# Reading an antibody's interface with an HPt domain, mutation by mutation

The antibody Fv examined here covered a largely helical surface of an HPt domain-containing protein, where hydrophobic and aromatic side chains lay among acidic ones.

Target sequence: MVDQVAVLLPDESAGLEPERLEALYARLGPKEGEDVVCRAMEELAFRLGQAQRFHDAGDDDGLIGCIRALGAIADQIGMCALRRVAEDVVQCARDGDPVALAATLARLARLGERSLYAIWDLQDVTV

Starting design: VH: EVQLQESGPSLVKPSQTLSLTCSVTGVSITSRFLNWIRKFPGNKFEYMGYIFSAGLISYNPSLKSRISFTRDTSKNQFYLKLNSVTTEDTATYYCAIQMLRIWGAGTTVTVSS VL: DVVMTQSPVSLPVSLGDQASISCRSSQSVDDEVYFNALHWFLQKPGQSPKLLIYKASNRASGVPDRFSGSGSGTDFTFKISRVEAEDLGVYFCFQLLQGPTTFGGGTKLEIK

The two are predicted to dock like this:
Amino acid sequence: MVDQVAVLLPDESAGLEPERLEALYARLGPKEGEDVVCRAMEELAFRLGQAQRFHDAGDDDGLIGCIRALGAIADQIGMCALRRVAEDVVQCARDGDPVALAATLARLARLGERSLYAIWDLQDVTV
Amino acid sequence: EVQLQESGPSLVKPSQTLSLTCSVTGVSITSRFLNWIRKFPGNKFEYMGYIFSAGLISYNPSLKSRISFTRDTSKNQFYLKLNSVTTEDTATYYCAIQMLRIWGAGTTVTVSS
Amino acid sequence: DVVMTQSPVSLPVSLGDQASISCRSSQSVDDEVYFNALHWFLQKPGQSPKLLIYKASNRASGVPDRFSGSGSGTDFTFKISRVEAEDLGVYFCFQLLQGPTTFGGGTKLEIK
Repeated sequence: MVDQVAVLLPDESAGLEPERLEALYARLGPKEGEDVVCRAMEELAFRLGQAQRFHDAGDDDGLIGCIRALGAIADQIGMCALRRVAEDVVQCARDGDPVALAATLARLARLGERSLYAIWDLQDVTV
Repeated sequence: EVQLQESGPSLVKPSQTLSLTCSVTGVSITSRFLNWIRKFPGNKFEYMGYIFSAGLISYNPSLKSRISFTRDTSKNQFYLKLNSVTTEDTATYYCAIQMLRIWGAGTTVTVSS
Repeated sequence: DVVMTQSPVSLPVSLGDQASISCRSSQSVDDEVYFNALHWFLQKPGQSPKLLIYKASNRASGVPDRFSGSGSGTDFTFKISRVEAEDLGVYFCFQLLQGPTTFGGGTKLEIK
């Protein structure tokens, strides 16, 4: 007899923490909350592009500063998976591992794009 | 009501640059993925890429050496330039937003001598 | 690039028939982290594309309930329960998950 073997709920985040956005909107109201989120999205997009330029130029110090700023913004609006990958990029840059750095930066770029799409999906639940 | 309208030339000569404008009404283009797509004769769609902002642009690799996107948030417009066109660039060009949920009417561009 | 393959290429029907269209992708387009990236649209002659189904199975606003979608992973199906004259045109699937976005080759729905 199969007894009470529970299916463990996955503890891996979905890449977004909706409660962070919900708390932000509750605190600021819909207009001010949306303005904060839109500014964060614009800054994330800027930092993603800037990070690639620093990497192409071989400027690891600029890259680290840029990615740390990106991670802070991601954390503020609940993009937890993006924040984790940003930490990995910084670590790879500090370790001086060019293959790992290129791979984690590419992952950051892809996840950044998906995170920006996901924010819109949370705000536009119907078409 | 959100609407997109493409505008630009209907005829372009080979080797010239194709320039198209997408005019958006009903919603701001700020903080949105602003897409370009083209449809070739024979019902074949090709995604050309997007601009989110000056800091985040993605081009289809097949077009990367010839294509550029820009936007003007004050006019609520975004733009496509495609250099060095050939007859193979003859297509109907569309702009789209919101994960390709909202499309413009399309503008047909013929590349011919 | 993710290759999207639709079948059939042409689907002749009588009005009131059920129609079924298949879309297959060369790799999974399920993204349990964010969302299923498989969508369907219709283009009627002389008109712009109109989104019908998003995220495999959700009808877009204003789309009649005779339209439905199903599937996951690499295999997806689009159905019309009772074809009406206004449904004629070319149906496309596309994926918006792995860049660049890619489209199926289309399925032309036409009257027998």

Numbering runs sequentially along each chain and follows no antibody scheme. Binder residues are labelled heavy or light, and all others belong to the target.

At the outset, the heavy chain spanned two stretches of the target, Cys38 to Gly49 and Glu113 to Trp120, while the light chain lay mainly along Leu111 to Asp121. Each step mutated the working design, the best so far, and was compared with it. All structures and effects at the interface were computed, and none was measured.

## 1. Heavy Arg101Lys + light Leu97Tyr

Predicted binding was essentially unchanged, so the starting design remained the working design. Heavy Arg101 had only grazed Asp124, and the lysine rested against Val125. Light position 97 traded a faint contact with Arg114 for packing against Arg110. Elsewhere, heavy Arg32 gained a salt bridge to Asp124 and heavy Ser31 lost its packing with Cys38, so gains and losses may have cancelled.

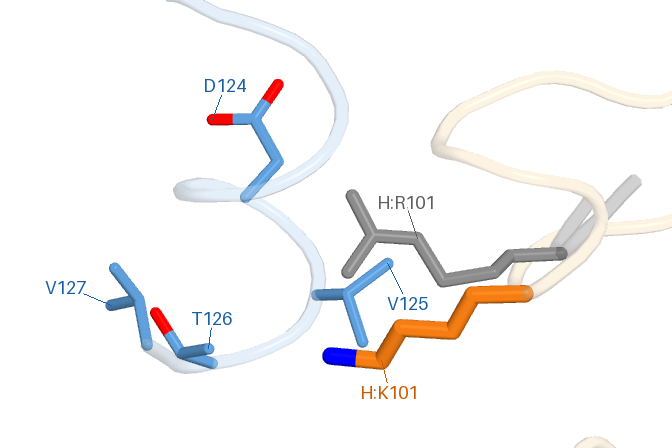
Heavy Arg101Lys beside target Asp124, Val125, Thr126 and Val127, with the old side chain gray, the new one orange and the target's residues blue. In every panel, a dashed line is a polar contact in that particular model; the description keeps to bonds found in a majority of the models.

## 2. Heavy Ser31Asp + light Phe35Ala

This pair brought a large predicted loss and was dropped. Heavy Ser31, in CDR-H1, had hydrogen-bonded to Glu42 and the Cys38 backbone, while light Phe35 had been peripheral. The variant could not be placed reliably on the target. An aspartate beside Glu42 would plausibly be repelled, although removing the light-chain ring may also have mattered.

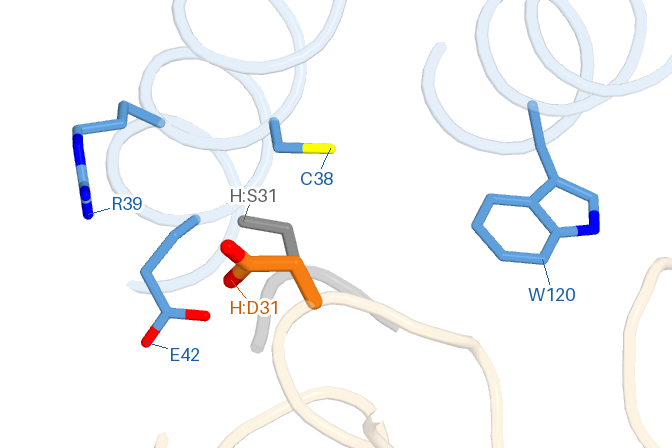
Heavy Ser31Asp with target Cys38, Arg39, Glu42 and Trp120.

## 3. Heavy Ser31Ala

Predicted binding was stronger, and heavy Ala31 entered the working design. The serine's side-chain hydrogen bonds disappeared, but the backbone bonds to Glu42 and Trp120 survived, and the methyl group nestled against Met41 as well as Cys38. A hydroxyl must give up water to enter an interface, and here its bonds may not have repaid that cost.

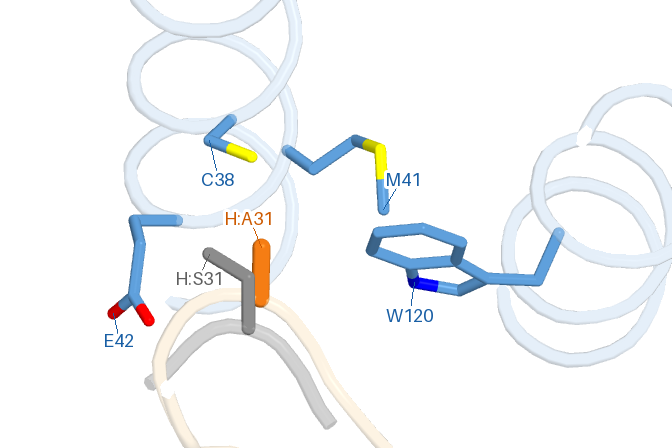
Heavy Ser31Ala with target Cys38, Met41, Glu42 and Trp120.

## 4. Heavy Phe33Tyr

The tyrosine variant was a poorer predicted binder and was not kept. Heavy Phe33 had lain against Glu113, Leu116 and Tyr117. Tyrosine retained the Leu116 and Tyr117 contacts but replaced the packing against Glu113 with a hydrogen bond to its backbone. This largely nonpolar site apparently suited the plain ring better.

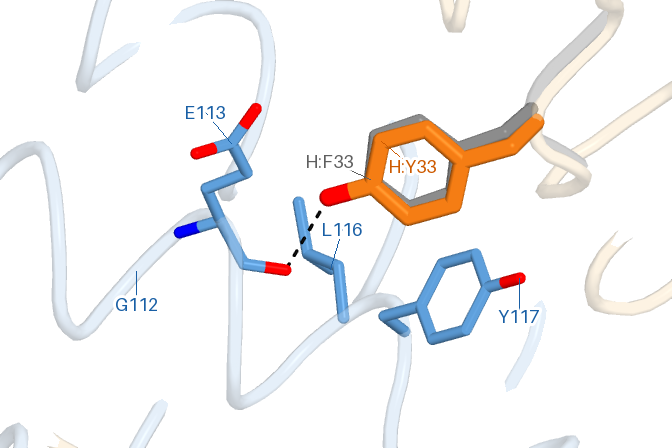
Heavy Phe33Tyr with target Gly112, Glu113, Leu116 and Tyr117.

## 5. Heavy Gln98Met + light Phe35Gln

The predicted effect was negative, leaving the working design as it was. Heavy Gln98 had brushed Asp124 and light Phe35 had brushed Arg114, and neither replacement held a lasting contact. Such faint interactions do little to explain the loss.

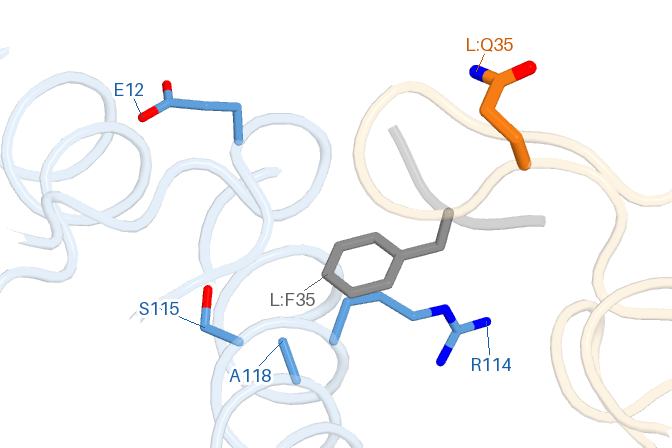
Light Phe35Gln with target Glu12, Arg114, Ser115 and Ala118.

## 6. Heavy Ala31Ser + heavy Leu56Ile

Predicted binding was much weaker, and both mutations were discarded. Heavy Ala31 had touched Cys38 and Met41, and heavy Leu56 had touched Ala45, but now no dependable arrangement emerged. Restoring serine made this the starting design with only heavy Leu56Ile added, which casts suspicion on the isoleucine. Its branch close to the backbone may have fitted CDR-H2 poorly.

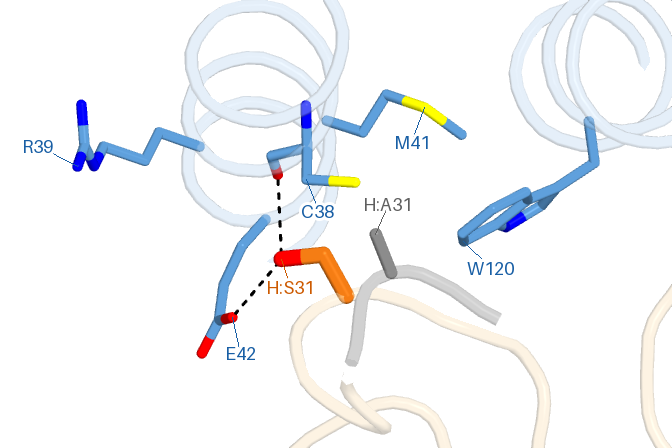
Heavy Ala31Ser with target Cys38, Arg39, Met41, Glu42 and Trp120.

## 7. Heavy Ala31Leu + light Ser61Gly

This variant ranked far worse and was set aside. Heavy Leu31 reached Cys38, Met41, Glu42 and Trp120, but lost the backbone hydrogen bond to Glu42. The binder shifted, giving up the salt bridges from heavy Arg71 to Glu42 and heavy Arg101 to Asp121, despite new contacts with Leu48 and Arg114. Light position 61 stayed clear of the target, so excess bulk at heavy 31 was the likelier cause.

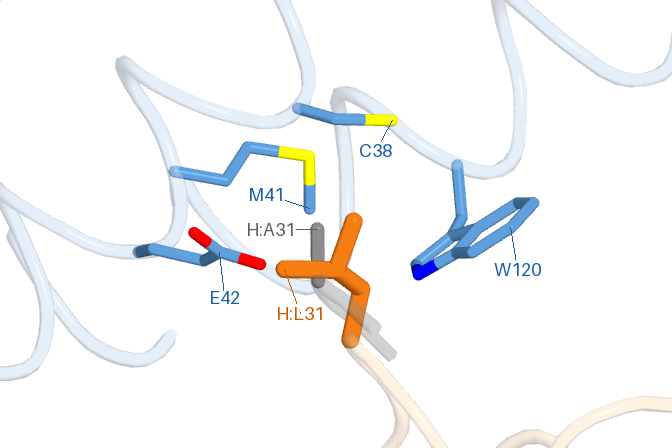
Heavy Ala31Leu with target Cys38, Met41, Glu42 and Trp120.

## 8. Heavy Phe52Tyr + light Glu32Ile

A large predicted loss ruled out this pair. Heavy Tyr52 met Met41, Ala45 and Leu116, just as phenylalanine had, and light Ile32 skimmed Ser13 where glutamate had made no stable contact. However, the binder moved, and heavy Arg101 lost its salt bridge to Asp121. A hydroxyl in that hydrophobic patch may have been unwelcome, though the two mutations were not separated.

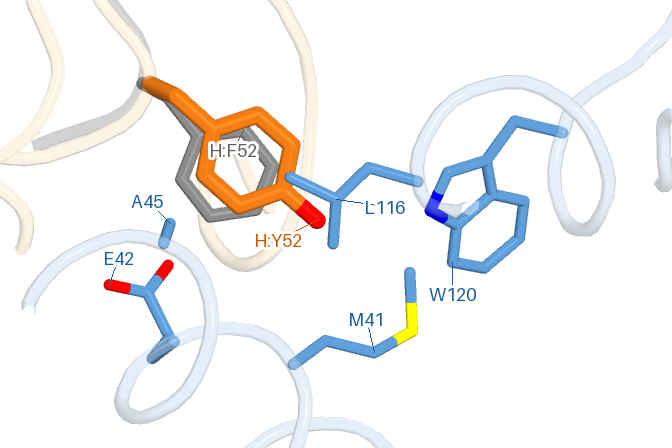
Heavy Phe52Tyr with target Met41, Glu42, Ala45, Leu116 and Trp120.

## 9. Heavy Arg32Trp + heavy Phe33Val

The result was a far poorer predicted binder, which was not retained. Heavy Arg32 had leaned on Trp120, and heavy Phe33 on Glu113, Leu116 and Tyr117. With one neighbour enlarged and the other shrunk, the complex had no trustworthy model. Tryptophan may have crowded the loop, or valine may have left a cavity.

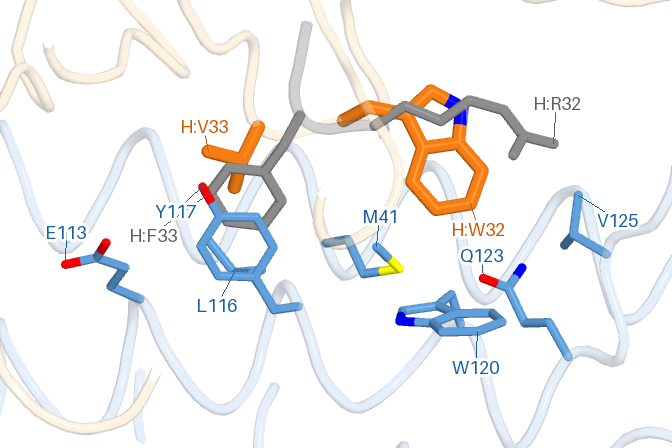
Heavy Arg32Trp and heavy Phe33Val with target Met41, Glu113, Leu116, Tyr117, Trp120, Gln123 and Val125.

## 10. Heavy Met99Thr + light Phe35Lys

The predicted effect was positive, and both mutations joined the working design. Heavy Met99, in CDR-H3, had touched Tyr117 and Asp121, whereas threonine touched only Tyr117. Light Lys35 made no persistent contact in place of the ring's faint one with Arg114. The benefit may have been indirect, since heavy Gln98 now settled against Trp120 and light Tyr34 hydrogen-bonded to Asp121. Neither mutation could be credited alone.

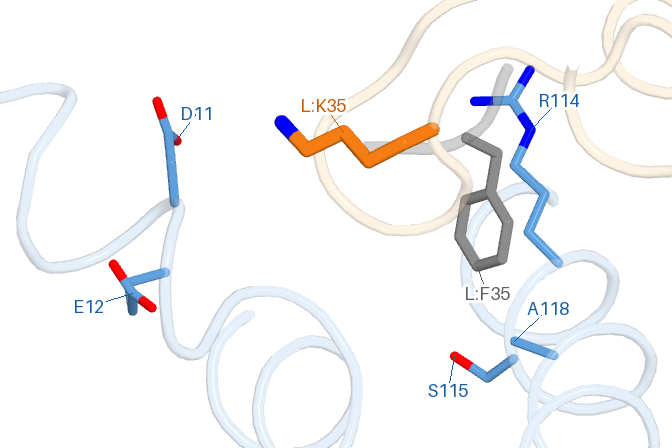
Light Phe35Lys with target Asp11, Glu12, Arg114, Ser115 and Ala118.

## 11. Heavy Tyr50Asp + light Tyr54Leu

The pair ranked far worse and went no further. Heavy Tyr50 had both rested against Glu113 and hydrogen-bonded to it. Aspartate instead put a negative charge near that glutamate, a probable source of repulsion. Light position 54 moved from grazing Asp124 to touching Asp121, while heavy Thr99 lost contact with Tyr117.

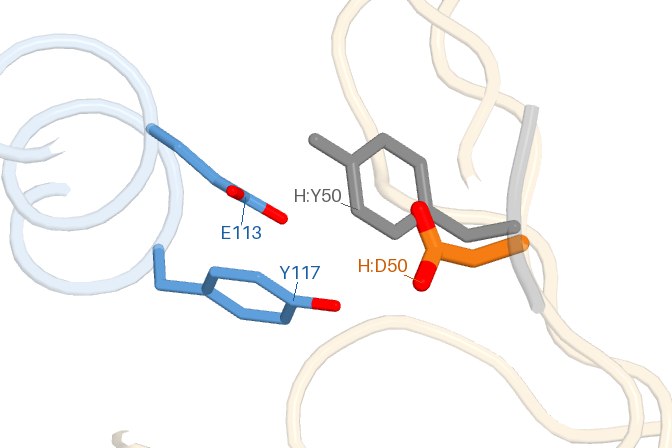
Heavy Tyr50Asp with target Glu113 and Tyr117.

## 12. Heavy Gln98Asn + heavy Thr99Met

Predicted binding was weaker, so the working design stood. The shorter heavy Asn98 did not hold the contact that glutamine had made with Trp120, while the restored heavy Met99 met Tyr117 as threonine had. The missing Trp120 contact may explain the loss, but either of these adjacent mutations could have caused it.

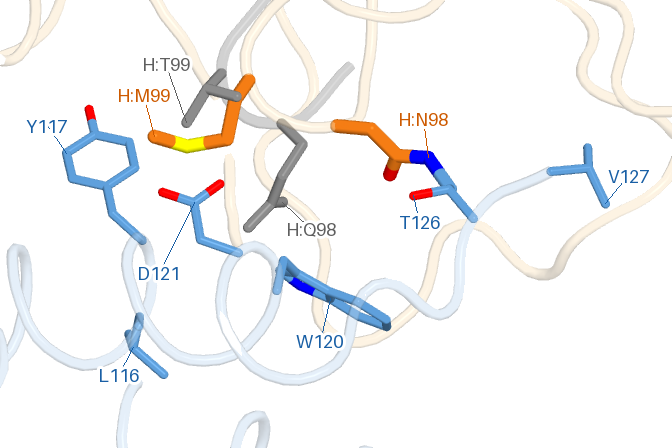
Heavy Gln98Asn and heavy Thr99Met with target Leu116, Tyr117, Trp120, Asp121, Thr126 and Val127.

## 13. Heavy Gln98Asn + light Gly99Gln

This combination gave a predicted gain and became the working design. Heavy Asn98 this time kept the Trp120 contact, and its neighbour heavy Thr99 gained a hydrogen bond to Asp121. In CDR-L3, light Gln99 reached Glu113, which glycine had not engaged. The contrast with step 12 suggested that the asparagine's fit depended on its surroundings, although its own contribution remained unknown.

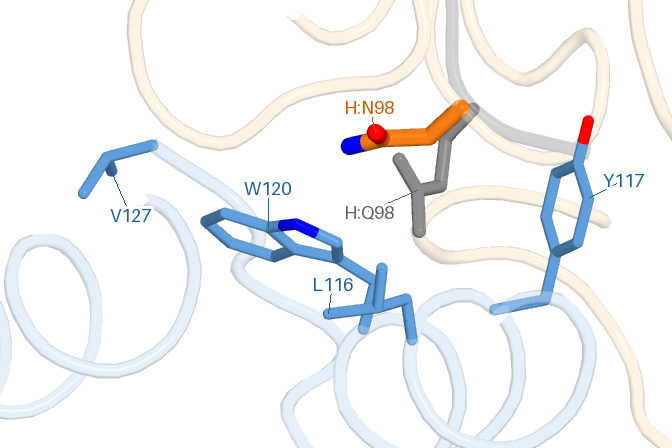
Heavy Gln98Asn with target Leu116, Tyr117, Trp120 and Val127.

## 14. Heavy Thr99Tyr + light Leu97Arg

The predicted effect was strongly negative, and neither mutation was kept. Heavy Tyr99 lay against Tyr117 but lacked threonine's hydrogen bond to Asp121. Light Arg97 preserved the backbone bond to Arg114, yet replaced leucine's packing with a nearby like charge. Salt bridges also vanished between heavy Arg32 and Glu34, heavy Arg101 and Asp121, and light Glu32 and Arg84. Bulk and repulsion may both have contributed.

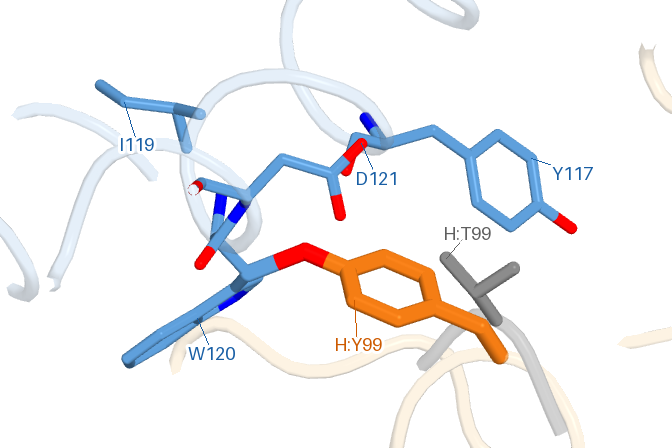
Heavy Thr99Tyr with target Tyr117, Ile119, Trp120 and Asp121.

## 15. Light Tyr34Phe + light Leu97Asp

This variant ranked worse and was left behind. Light Asp97 formed a salt bridge with Arg114, which leucine had merely touched. Light Phe34, however, lost tyrosine's hydrogen bond to Asp121 and its contact with Ala118, lying against Arg114 and Tyr117 instead. Heavy Asn98 also left Trp120, and the heavy-chain salt bridges to Glu34 and Asp121 disappeared. The new charge pair apparently could not offset these losses.

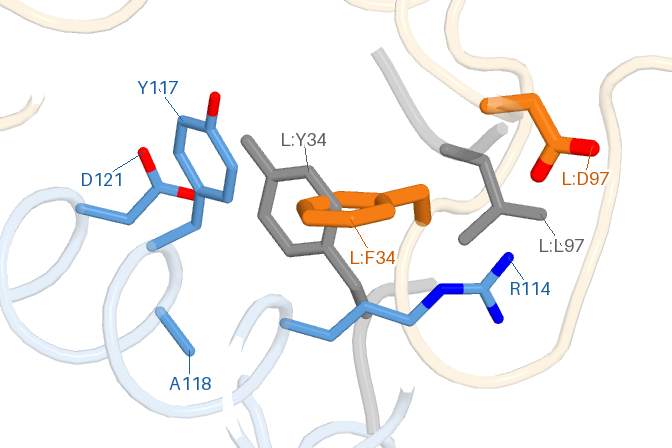
Light Tyr34Phe and light Leu97Asp with target Arg114, Tyr117, Ala118 and Asp121.

## 16. Heavy Phe33Leu + heavy Asn98Ser

Predicted binding became much weaker, and the pair was rejected. Heavy Leu33 retained Tyr117 but no longer reached Glu113 or Leu116. Heavy Ser98 lost Trp120 and only skirted Asp124. Light Gln99 swapped its Glu113 contact for a hydrogen bond to Tyr117, and heavy Ile102 met Val127. The smaller side chains probably left the middle of the interface underfilled.

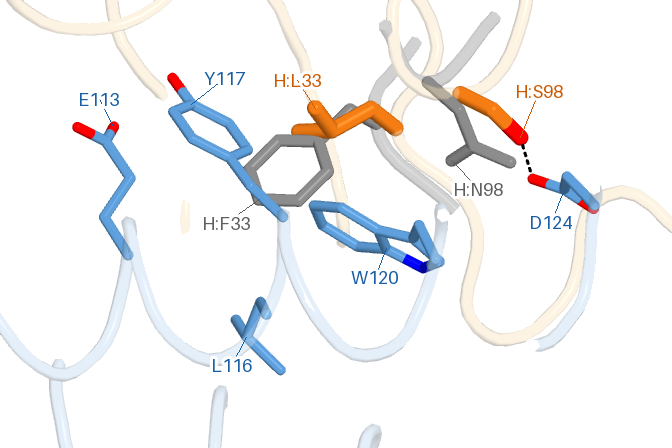
Heavy Phe33Leu and heavy Asn98Ser with target Glu113, Leu116, Tyr117, Trp120 and Asp124.

## 17. Heavy Tyr50Gln + heavy Thr99Val

These mutations produced a large predicted loss and were not adopted. Heavy Gln50 hydrogen-bonded to Glu113 and Tyr117 but lacked the ring's packing against Glu113. Heavy Val99, shaped like threonine but without its hydroxyl, touched Tyr117 and lost the bond to Asp121. Light Gln99 exchanged packing for a hydrogen bond at Glu113, and light Tyr54 left Asp121. The added hydrogen bonds seemingly made poor substitutes for what was removed.

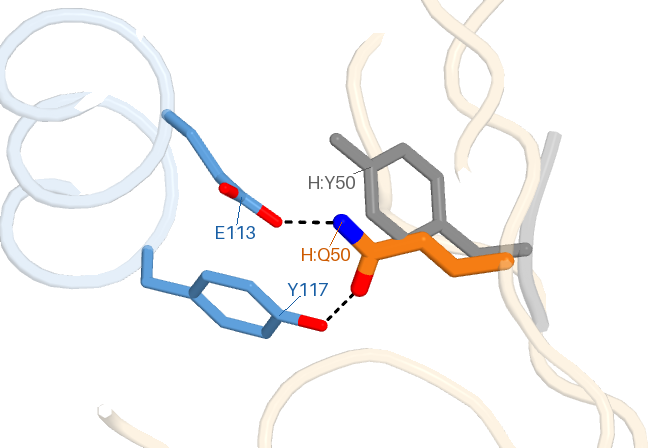
Heavy Tyr50Gln with target Glu113 and Tyr117.

## The final design

The best design was the one from step 13, a far better predicted binder than the start, with a confidently modelled interface. It carried heavy Ser31Ala + Gln98Asn + Met99Thr and light Phe35Lys + Gly99Gln.

Final design: VH: EVQLQESGPSLVKPSQTLSLTCSVTGVSITARFLNWIRKFPGNKFEYMGYIFSAGLISYNPSLKSRISFTRDTSKNQFYLKLNSVTTEDTATYYCAINTLRIWGAGTTVTVSS VL: DVVMTQSPVSLPVSLGDQASISCRSSQSVDDEVYKNALHWFLQKPGQSPKLLIYKASNRASGVPDRFSGSGSGTDFTFKISRVEAEDLGVYFCFQLLQQPTTFGGGTKLEIK

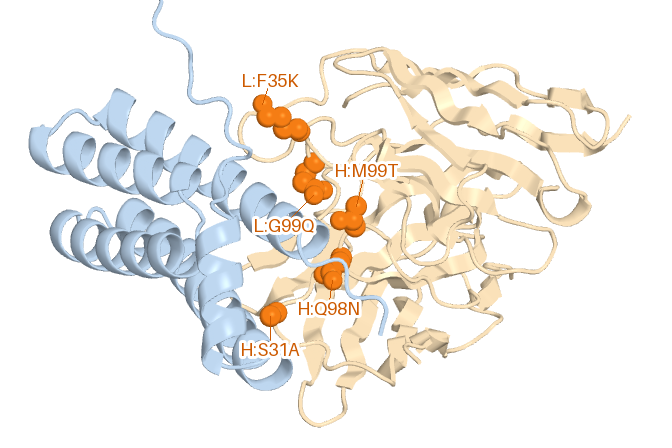
The whole final complex, with the target pale blue, the binder pale orange and the side chains that differ from the start as orange spheres.

## What this target wants from a binder

The predictions favored a closely fitted nonpolar center. Alanine suited heavy 31, beside Cys38 and Met41, with its backbone bonded to Glu42 and Trp120. Phenylalanine suited heavy 33, against Glu113, Leu116 and Tyr117. These were the clearest preferences, because single mutations tested them. Paired mutations also supported keeping heavy Phe52 and heavy Leu56 over the patch around Ala45, and heavy Tyr50 against Glu113.

Around that center, the favored design offered hydroxyls to Asp121 from heavy Thr99 and light Tyr34, and amide side chains to Trp120 and Glu113 from heavy Asn98 and light Gln99. Its charges complemented the target's: heavy Arg32, Arg71 and Arg101 paired with Glu34, Glu42 and Asp121, respectively, while light Asp31 met Arg114 and light Glu32 met Arg84 and Arg107.

The predictions disfavored variants with like charges near Glu42, Glu113 or Arg114, bulk at heavy 31, or smaller side chains at heavy 33 and 50, though these changes all came paired with others. They also argued against adding a hydrogen bond or salt bridge at the expense of existing packing and polar contacts.